# Editing a minibinder against an ArsR-family regulator

The target is an ArsR-family DNA-binding transcriptional regulator from Actinomycetes.

Target sequence: MDILNGLPQAAELFKALGNESRLALLVLLDKQPLGVGALAEQAHMSQPLVSQHLRTLRAVGLVTSTRHGKEMIYQVADVHVAHVVADALIHVQESVDSYSLPHPHDDHRARQKEANNDN

Starting binder sequence: SPLEELLKRAEKLSKEIREKLKKAKSDDEIYELYEEADAAFAEVFKLYSREDDEENRAILAQAMGYLDEAADKAQFVLENN

Folding the sequences together gives this model.
């Protein structure tokens, strides 16, 4: 497979992921499939806004939906989507911990907790 | 222009779906109308996401707006029917 042929499509996926509300919806859907009402409640968003974001996420292939009676239930499209989102969140948390405030003062004396994020 | 023709088709499809929703007699029929609007939205979105020209993006956004309204209406009717 020519990995460079997928770069435009991958760029579109990352553009869709570059939104805090859409990331929140993907985190919730990674835990379990949900409908618009449950997502709106758990994400503290209006139902119209959730529906709009879900339509965008479906359009790029990040979520899928199934019909359960009169309700549309949404889920993350595959495990790869879940991993990308989870890994990004883990990476940011590790970086934030590395720069957590207050930062230990470096006065040239050895500190036992230099490997700690409070150093 | 091809984008103005796309806009006209999106508006026409949205109107057709909304009229069919008024006459729909089953949940399956309402769901199929939802799928049609949603699929059309996805097709226009692919063009929008790659478009860099501001005027062209505005035309595509308007087309998506028509299709979003139709899909939202269909979903509302299905869930509250």
């Amino acid at each position: 497979m020519d990995i460079l042929n997928g770069l435009p499509q991958a760029a579109e996926l990352f553009k869709a992921l570059g939104n805090e509300s859409r990331l929140a919806l993907l985190v919730l859907l990674d835990k379990q499939p949900l409908g618009v009402g449950a997502l709106a409640e758990q994400a503290h968003m209006s139902q119209p806004l959730v529906s709009q974001h879900l339509r965008t996420l479906r359009a790029v292939g990040l979520v899928t939906s199934t019909r359960h009676g009169k309700e549309m239930i949404y889920q993350v499209a595959d495990v790869h989507v879940a991993h990308v989102v989870a890994d990004a969140l883990i990476h940011v948390q590790e970086s934030v911990d590395s720069y957590s405030l207050p930062h230990p003062h470096d006065d040239h004396r050895a500190r036992q907790k230099e490997a700690n994020n409070d150093n | 222009s091809p984008l103005e023709e796309l806009l006209k088709r999106a508006e026409k499809l949205s109107k057709e779906i909304r009229e069919k929703l008024k006459k729909a007699k089953s949940d399956d029929e309402i769901y199929e109308l939802y799928e049609e609007a949603d699929a059309a939205f996805a097709e226009v979105f692919k063009l929008y996401s790659r478009e860099d020209d501001e005027e062209n993006r505005a035309i595509l956004a308007q087309a998506m707006g028509y299709l979003d309204e139709a899909a939202d209406k269909a979903q509302f009717v299905l869930e509250n029917n």

All structures and binding changes here come from a prediction model and its rating of each interface, not from measurement.

## Polar contacts along helices 2 and 3

The first mutant carries D68P, in binder helix 3, where D68 forms a salt bridge with target R55. The edit is predicted to be deleterious, so the starting design remains the template, the best design so far. P68 only rests against R55, and new contacts from binder D27 and L78 to target R67 do not compensate. The lost charge probably matters, and proline may also strain the helix.

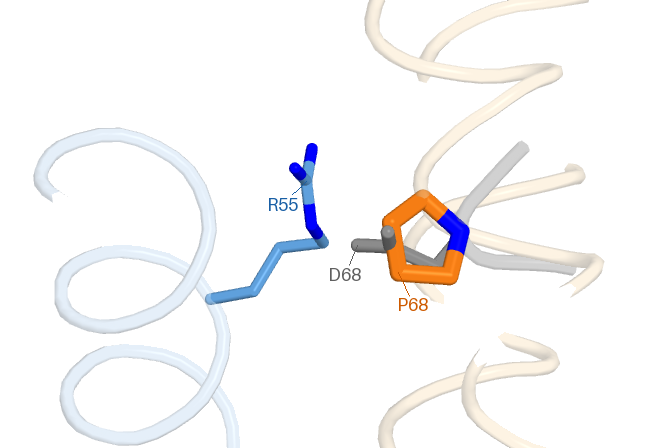
D68P beside target R55, with the old side chain in gray, the new one in orange and the target residue in blue. The close-ups each come from a single predicted structure, whose polar contacts are dashed; only those that persist from model to model count as bonds in the text.

Y34F, in helix 2, removes the hydroxyl from a tyrosine that hydrogen-bonds to target R58 and Y74. Predicted affinity increases, and this mutant becomes the template. F34 gives up those bonds and lies against target M72. A plain hydrophobic ring may suit this spot because a partly buried hydroxyl does not always recover the cost of leaving water.

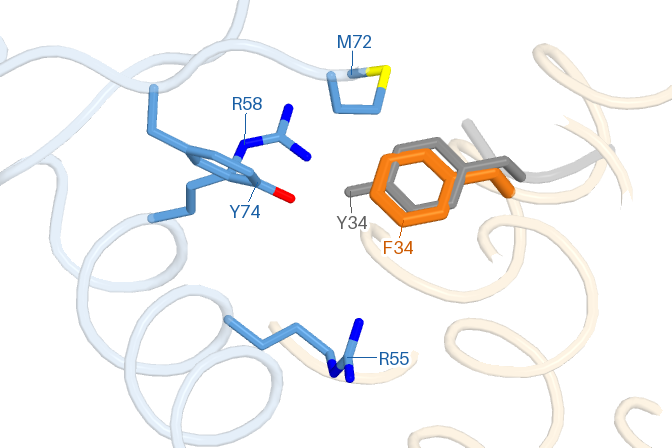
Y34F among target R55, R58, M72 and Y74.

N81E changes the binder's C-terminal residue, which makes a backbone hydrogen bond to target K70. The predicted effect is neutral, and the edit is not kept. E81 makes the same bond, which presumably depends little on the side chain.

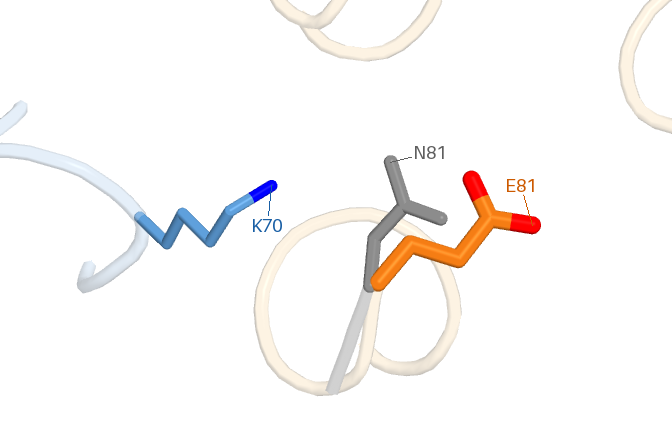
N81E next to target K70.

S49Q lengthens a helix 2 residue that, in the current template, has a backbone hydrogen bond to target K15. The calculation shows no real preference, so S49 stays. Q49 keeps that bond, leans on K15 and hydrogen-bonds to the backbone of target E12. The added contacts may only just repay the cost of ordering a flexible side chain.

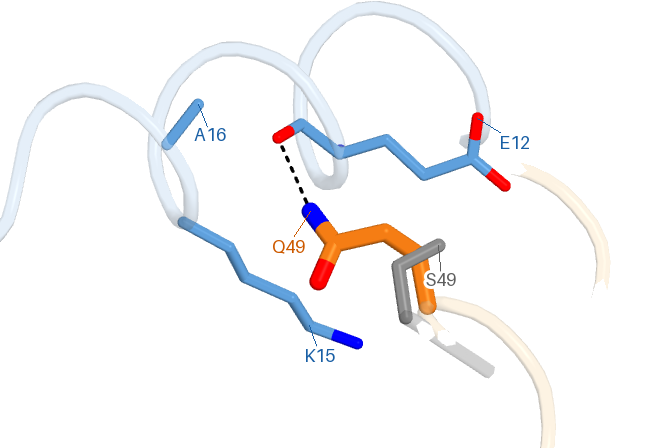
S49Q with target E12, K15 and A16.

## Helix 2 opposite the target's arginines and A59

F34D puts a carboxylate in place of the binder ring that contacts target M72. This mutant is inferior by the score and is dropped. D34 finds no lasting partner, and binder E35 loses its salt bridge to target R58. Even with arginines nearby, position 34 appears to prefer nonpolar bulk, consistent with phenylalanine outranking tyrosine.

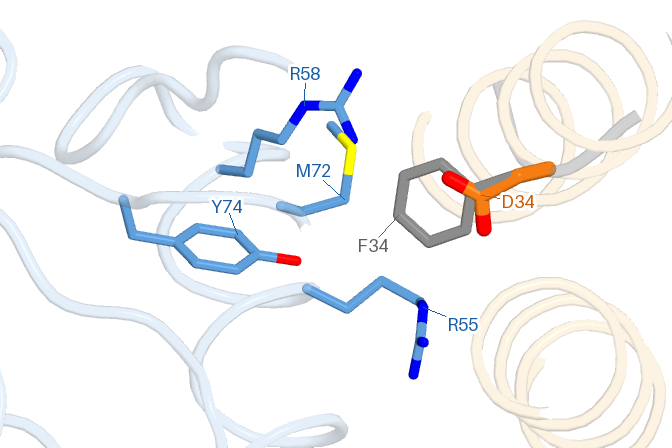
F34D among target R55, R58, M72 and Y74.

F41K replaces a helix 2 ring that lies against target R55. The calculation strongly disfavors it, and the template keeps F41. The model cannot place this mutant reliably on the target, so its contacts are unknown. A plausible cause is that lysine both removes a flat packing surface and brings positive charge close to the arginine.

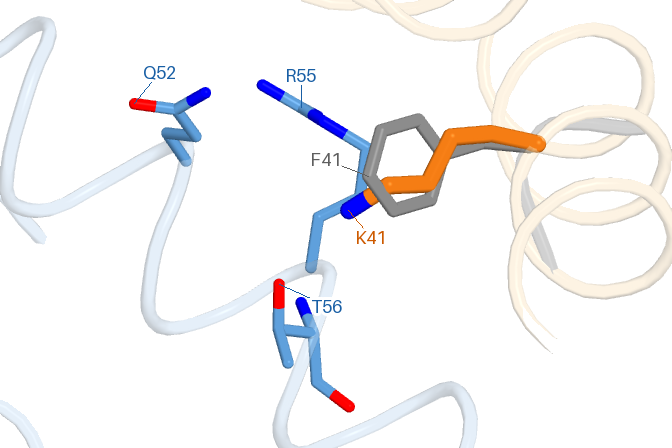
F41K, overlaid on the template's pose, with target Q52, R55 and T56.

D28W sits near the start of helix 2, where the aspartate pairs with target R67. Predicted affinity decreases, and the edit is discarded. Tryptophan can stack on arginine, but W28 makes no consistent contact with the target, so the salt bridge seems to be lost with nothing in return.

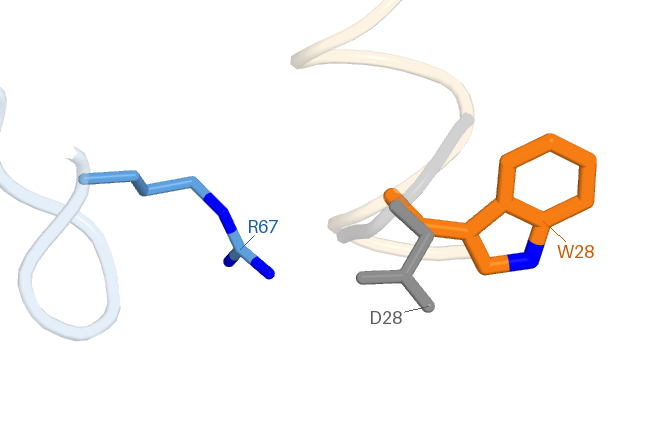
D28W beside target R67.

A42V adds two methyl groups to a small helix 2 residue nestled against target A59. The predicted effect is strongly negative, and A42 stays. V42 only grazes A59. Binder E35 and D38 lose their salt bridges to target R58 and R55 respectively, and binder S49 loses its bond to target K15. Such scattered losses suggest that a branched side chain does not fit here and shifts the whole helix.

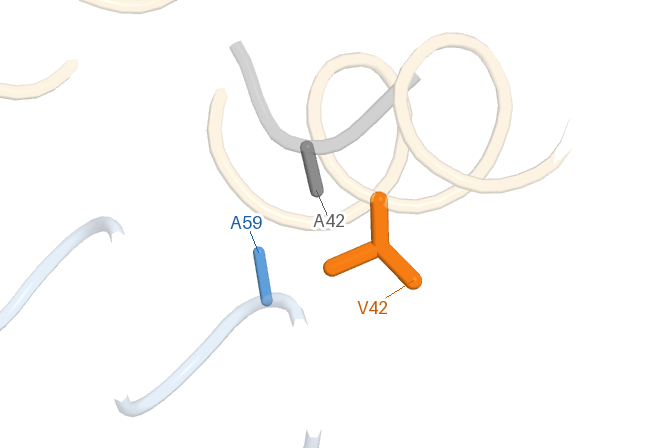
A42V facing target A59.

D38E extends by one methylene a helix 2 acid that touches target R55 and forms salt bridges with both R55 and R58. Predicted affinity increases sharply, and the template now carries Y34F+D38E. E38 has the same partners, while binder F41 gains a contact with target A59. The longer reach may improve the salt-bridge geometry and let the helix settle, though the contacts alone do not explain so large a gain.

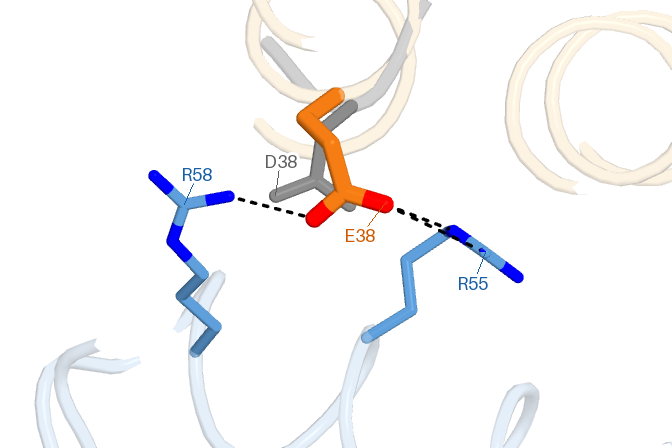
D38E with target R55 and R58.

## The patch around target A59 and E12

R50D reverses the charge of a residue late in helix 2 that forms a salt bridge with target E12. The edit is predicted to be neutral and is not carried forward. D50 has no stable contact with the target, which suggests that this outlying ion pair contributes little, as is common for salt bridges exposed to water.

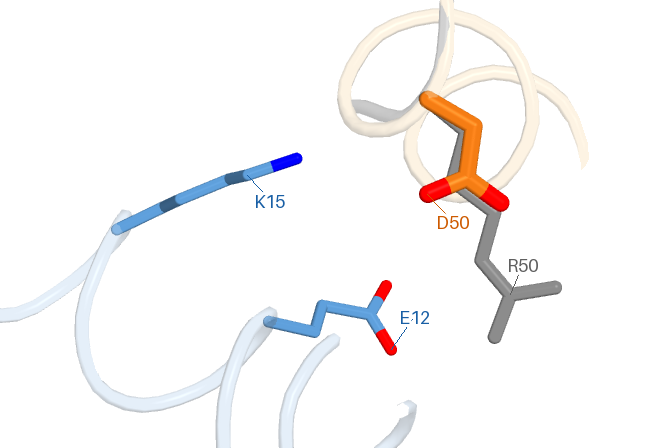
R50D near target E12 and K15.

F45Y adds a hydroxyl to the helix 2 ring covering target T56, A59 and V60. The calculation favors it, and the template becomes Y34F+D38E+F45Y. Y45 covers the same residues with no new hydrogen bond evident, so the contacts leave the gain unexplained. Possibly the hydroxyl suits a partly exposed edge while the ring preserves the packing.

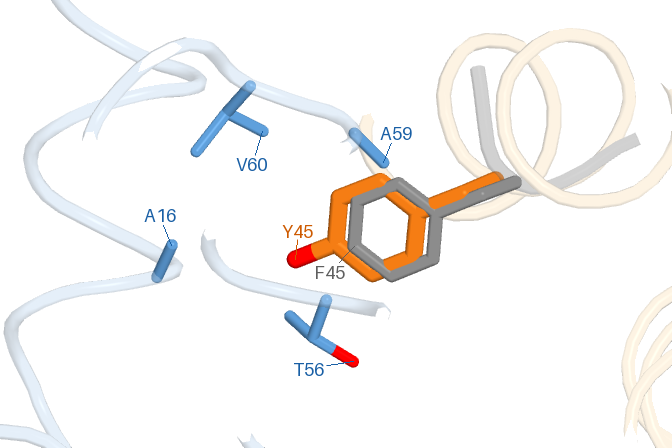
F45Y with target A16, T56, A59 and V60.

F41M swaps the binder ring that now spans target R55 and A59 for a flexible nonpolar chain. The mutant is far inferior by the score, and the template is unchanged. M41 still meets R55 but no longer packs against A59. Together with F41K, this suggests that the site needs the breadth and rigidity of a ring, and that hydrophobicity alone is not enough.

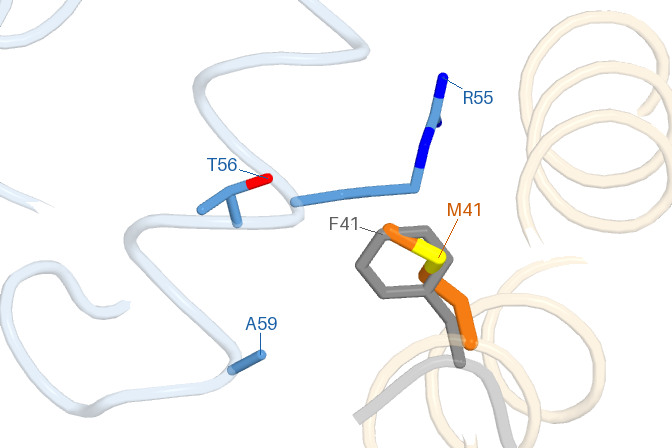
F41M with target R55, T56 and A59.

K46I places a branched hydrophobic residue in helix 2, where the lysine only brushes target A59. Predicted affinity is about the same, so K46 is retained. I46 contacts target E12, a charged partner that probably offers little reward to a nonpolar side chain.

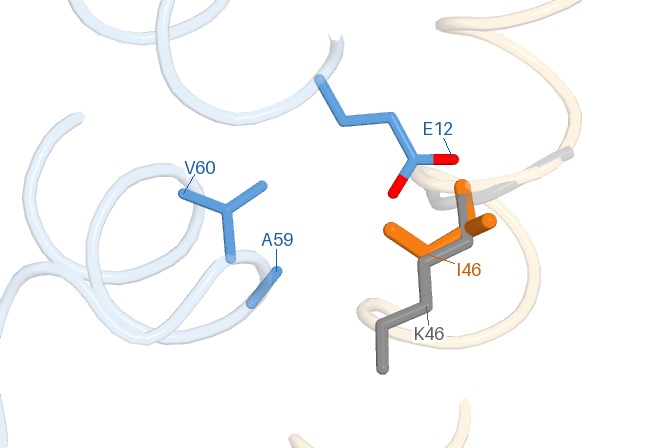
K46I near target E12, A59 and V60.

## The binder's C-terminal end and position 45

N81E is now made on the updated template, where binder N81 still has its backbone hydrogen bond to target K70. The predicted effect is again neutral, and N81 stays. This time E81 hardly reaches K70, while binder D27 packs against that lysine and binder E79 hydrogen-bonds to the backbone of target M72. These small shifts may cancel out.

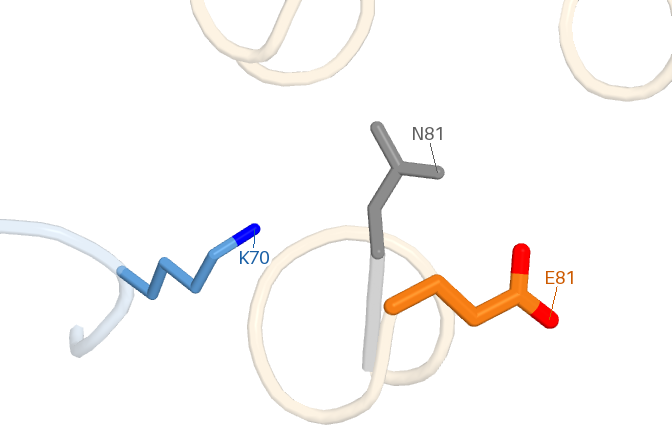
N81E beside target K70.

Y45A removes the binder ring that lies across target T56, A59 and V60. The edit is disfavored by the calculation and is set aside. A45 retains only a glancing contact with A59. A methyl group is probably too small to cover a patch that both phenylalanine and tyrosine can span.

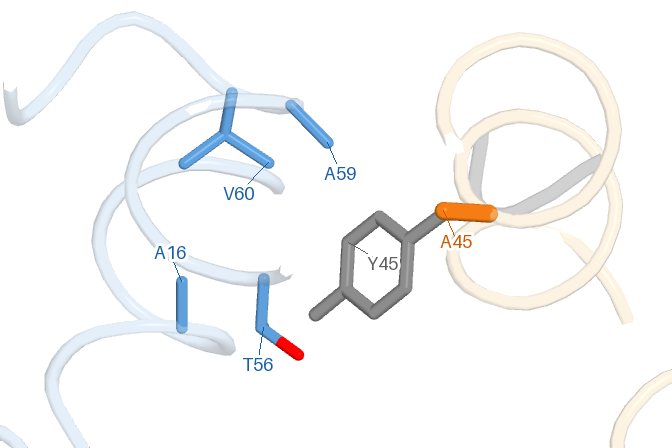
Y45A with target A16, T56, A59 and V60.

N81H puts an imidazole on the terminal binder residue, whose backbone bonds to target K70. By the score the mutant is level with the template, which is kept. H81 preserves the bond, again suggesting that the side chain matters little. Binder R50 loses its salt bridge to target E12 at no apparent cost, in line with R50D.

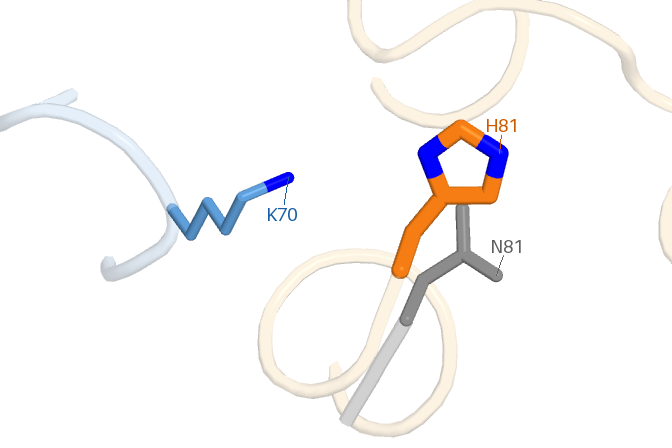
N81H next to target K70.

E79G strips the side chain from a helix 3 residue in marginal contact with target K70 and M72. Predicted affinity is essentially unchanged, and the edit is not adopted. G79 just skims K70. There is little contact to lose, and glycine's flexibility is probably tolerable so near the end of the chain.

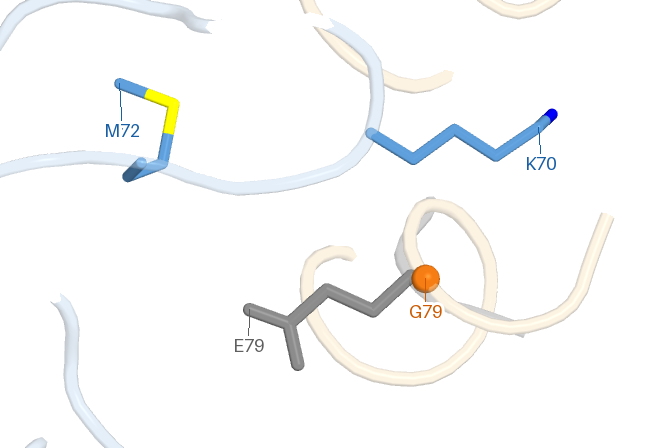
E79G near target K70 and M72.

## The interface as a whole

The best design is Y34F+D38E+F45Y. Its predicted affinity is far higher than that of the start, and its interface is modelled with confidence.

Final binder sequence: SPLEELLKRAEKLSKEIREKLKKAKSDDEIYELFEEAEAAFAEVYKLYSREDDEENRAILAQAMGYLDEAADKAQFVLENN

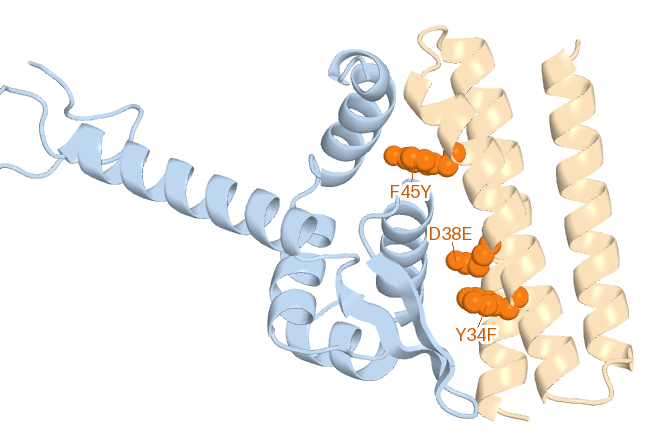
The whole final complex, with the target in pale blue, the binder in pale orange and the side chains of Y34F+D38E+F45Y as orange spheres.

The predictions favor a binder whose helix 2 lays aromatic rings on the target and flanks them with acids. Binder F41 lies on target R55 and A59, and a ring at 45, preferably tyrosine, covers target T56, A59 and V60. Between them, position 42 does best kept small, as alanine. Phenylalanine is the preferred residue of those tried at 34, where it joins binder Y31 against target M72.

The acids answer the target's positive charges. Glutamate at 38, bridging target R55 and R58, is strongly favored over aspartate. Binder D28 pairs with target R67 and binder D68 with target R55, and the replacement tried at each lowers predicted affinity. Binder D27, E35 and D72 also form salt bridges, though no edit tests them. Positions 46, 49, 50, 79 and 81 tolerate the edits tried but offer no predicted gain.

The calculations argue against added bulk at 42, flexible chains at 41, loss of the ring at 34 or 45, and trading the acids at 28 and 68 for tryptophan and proline respectively.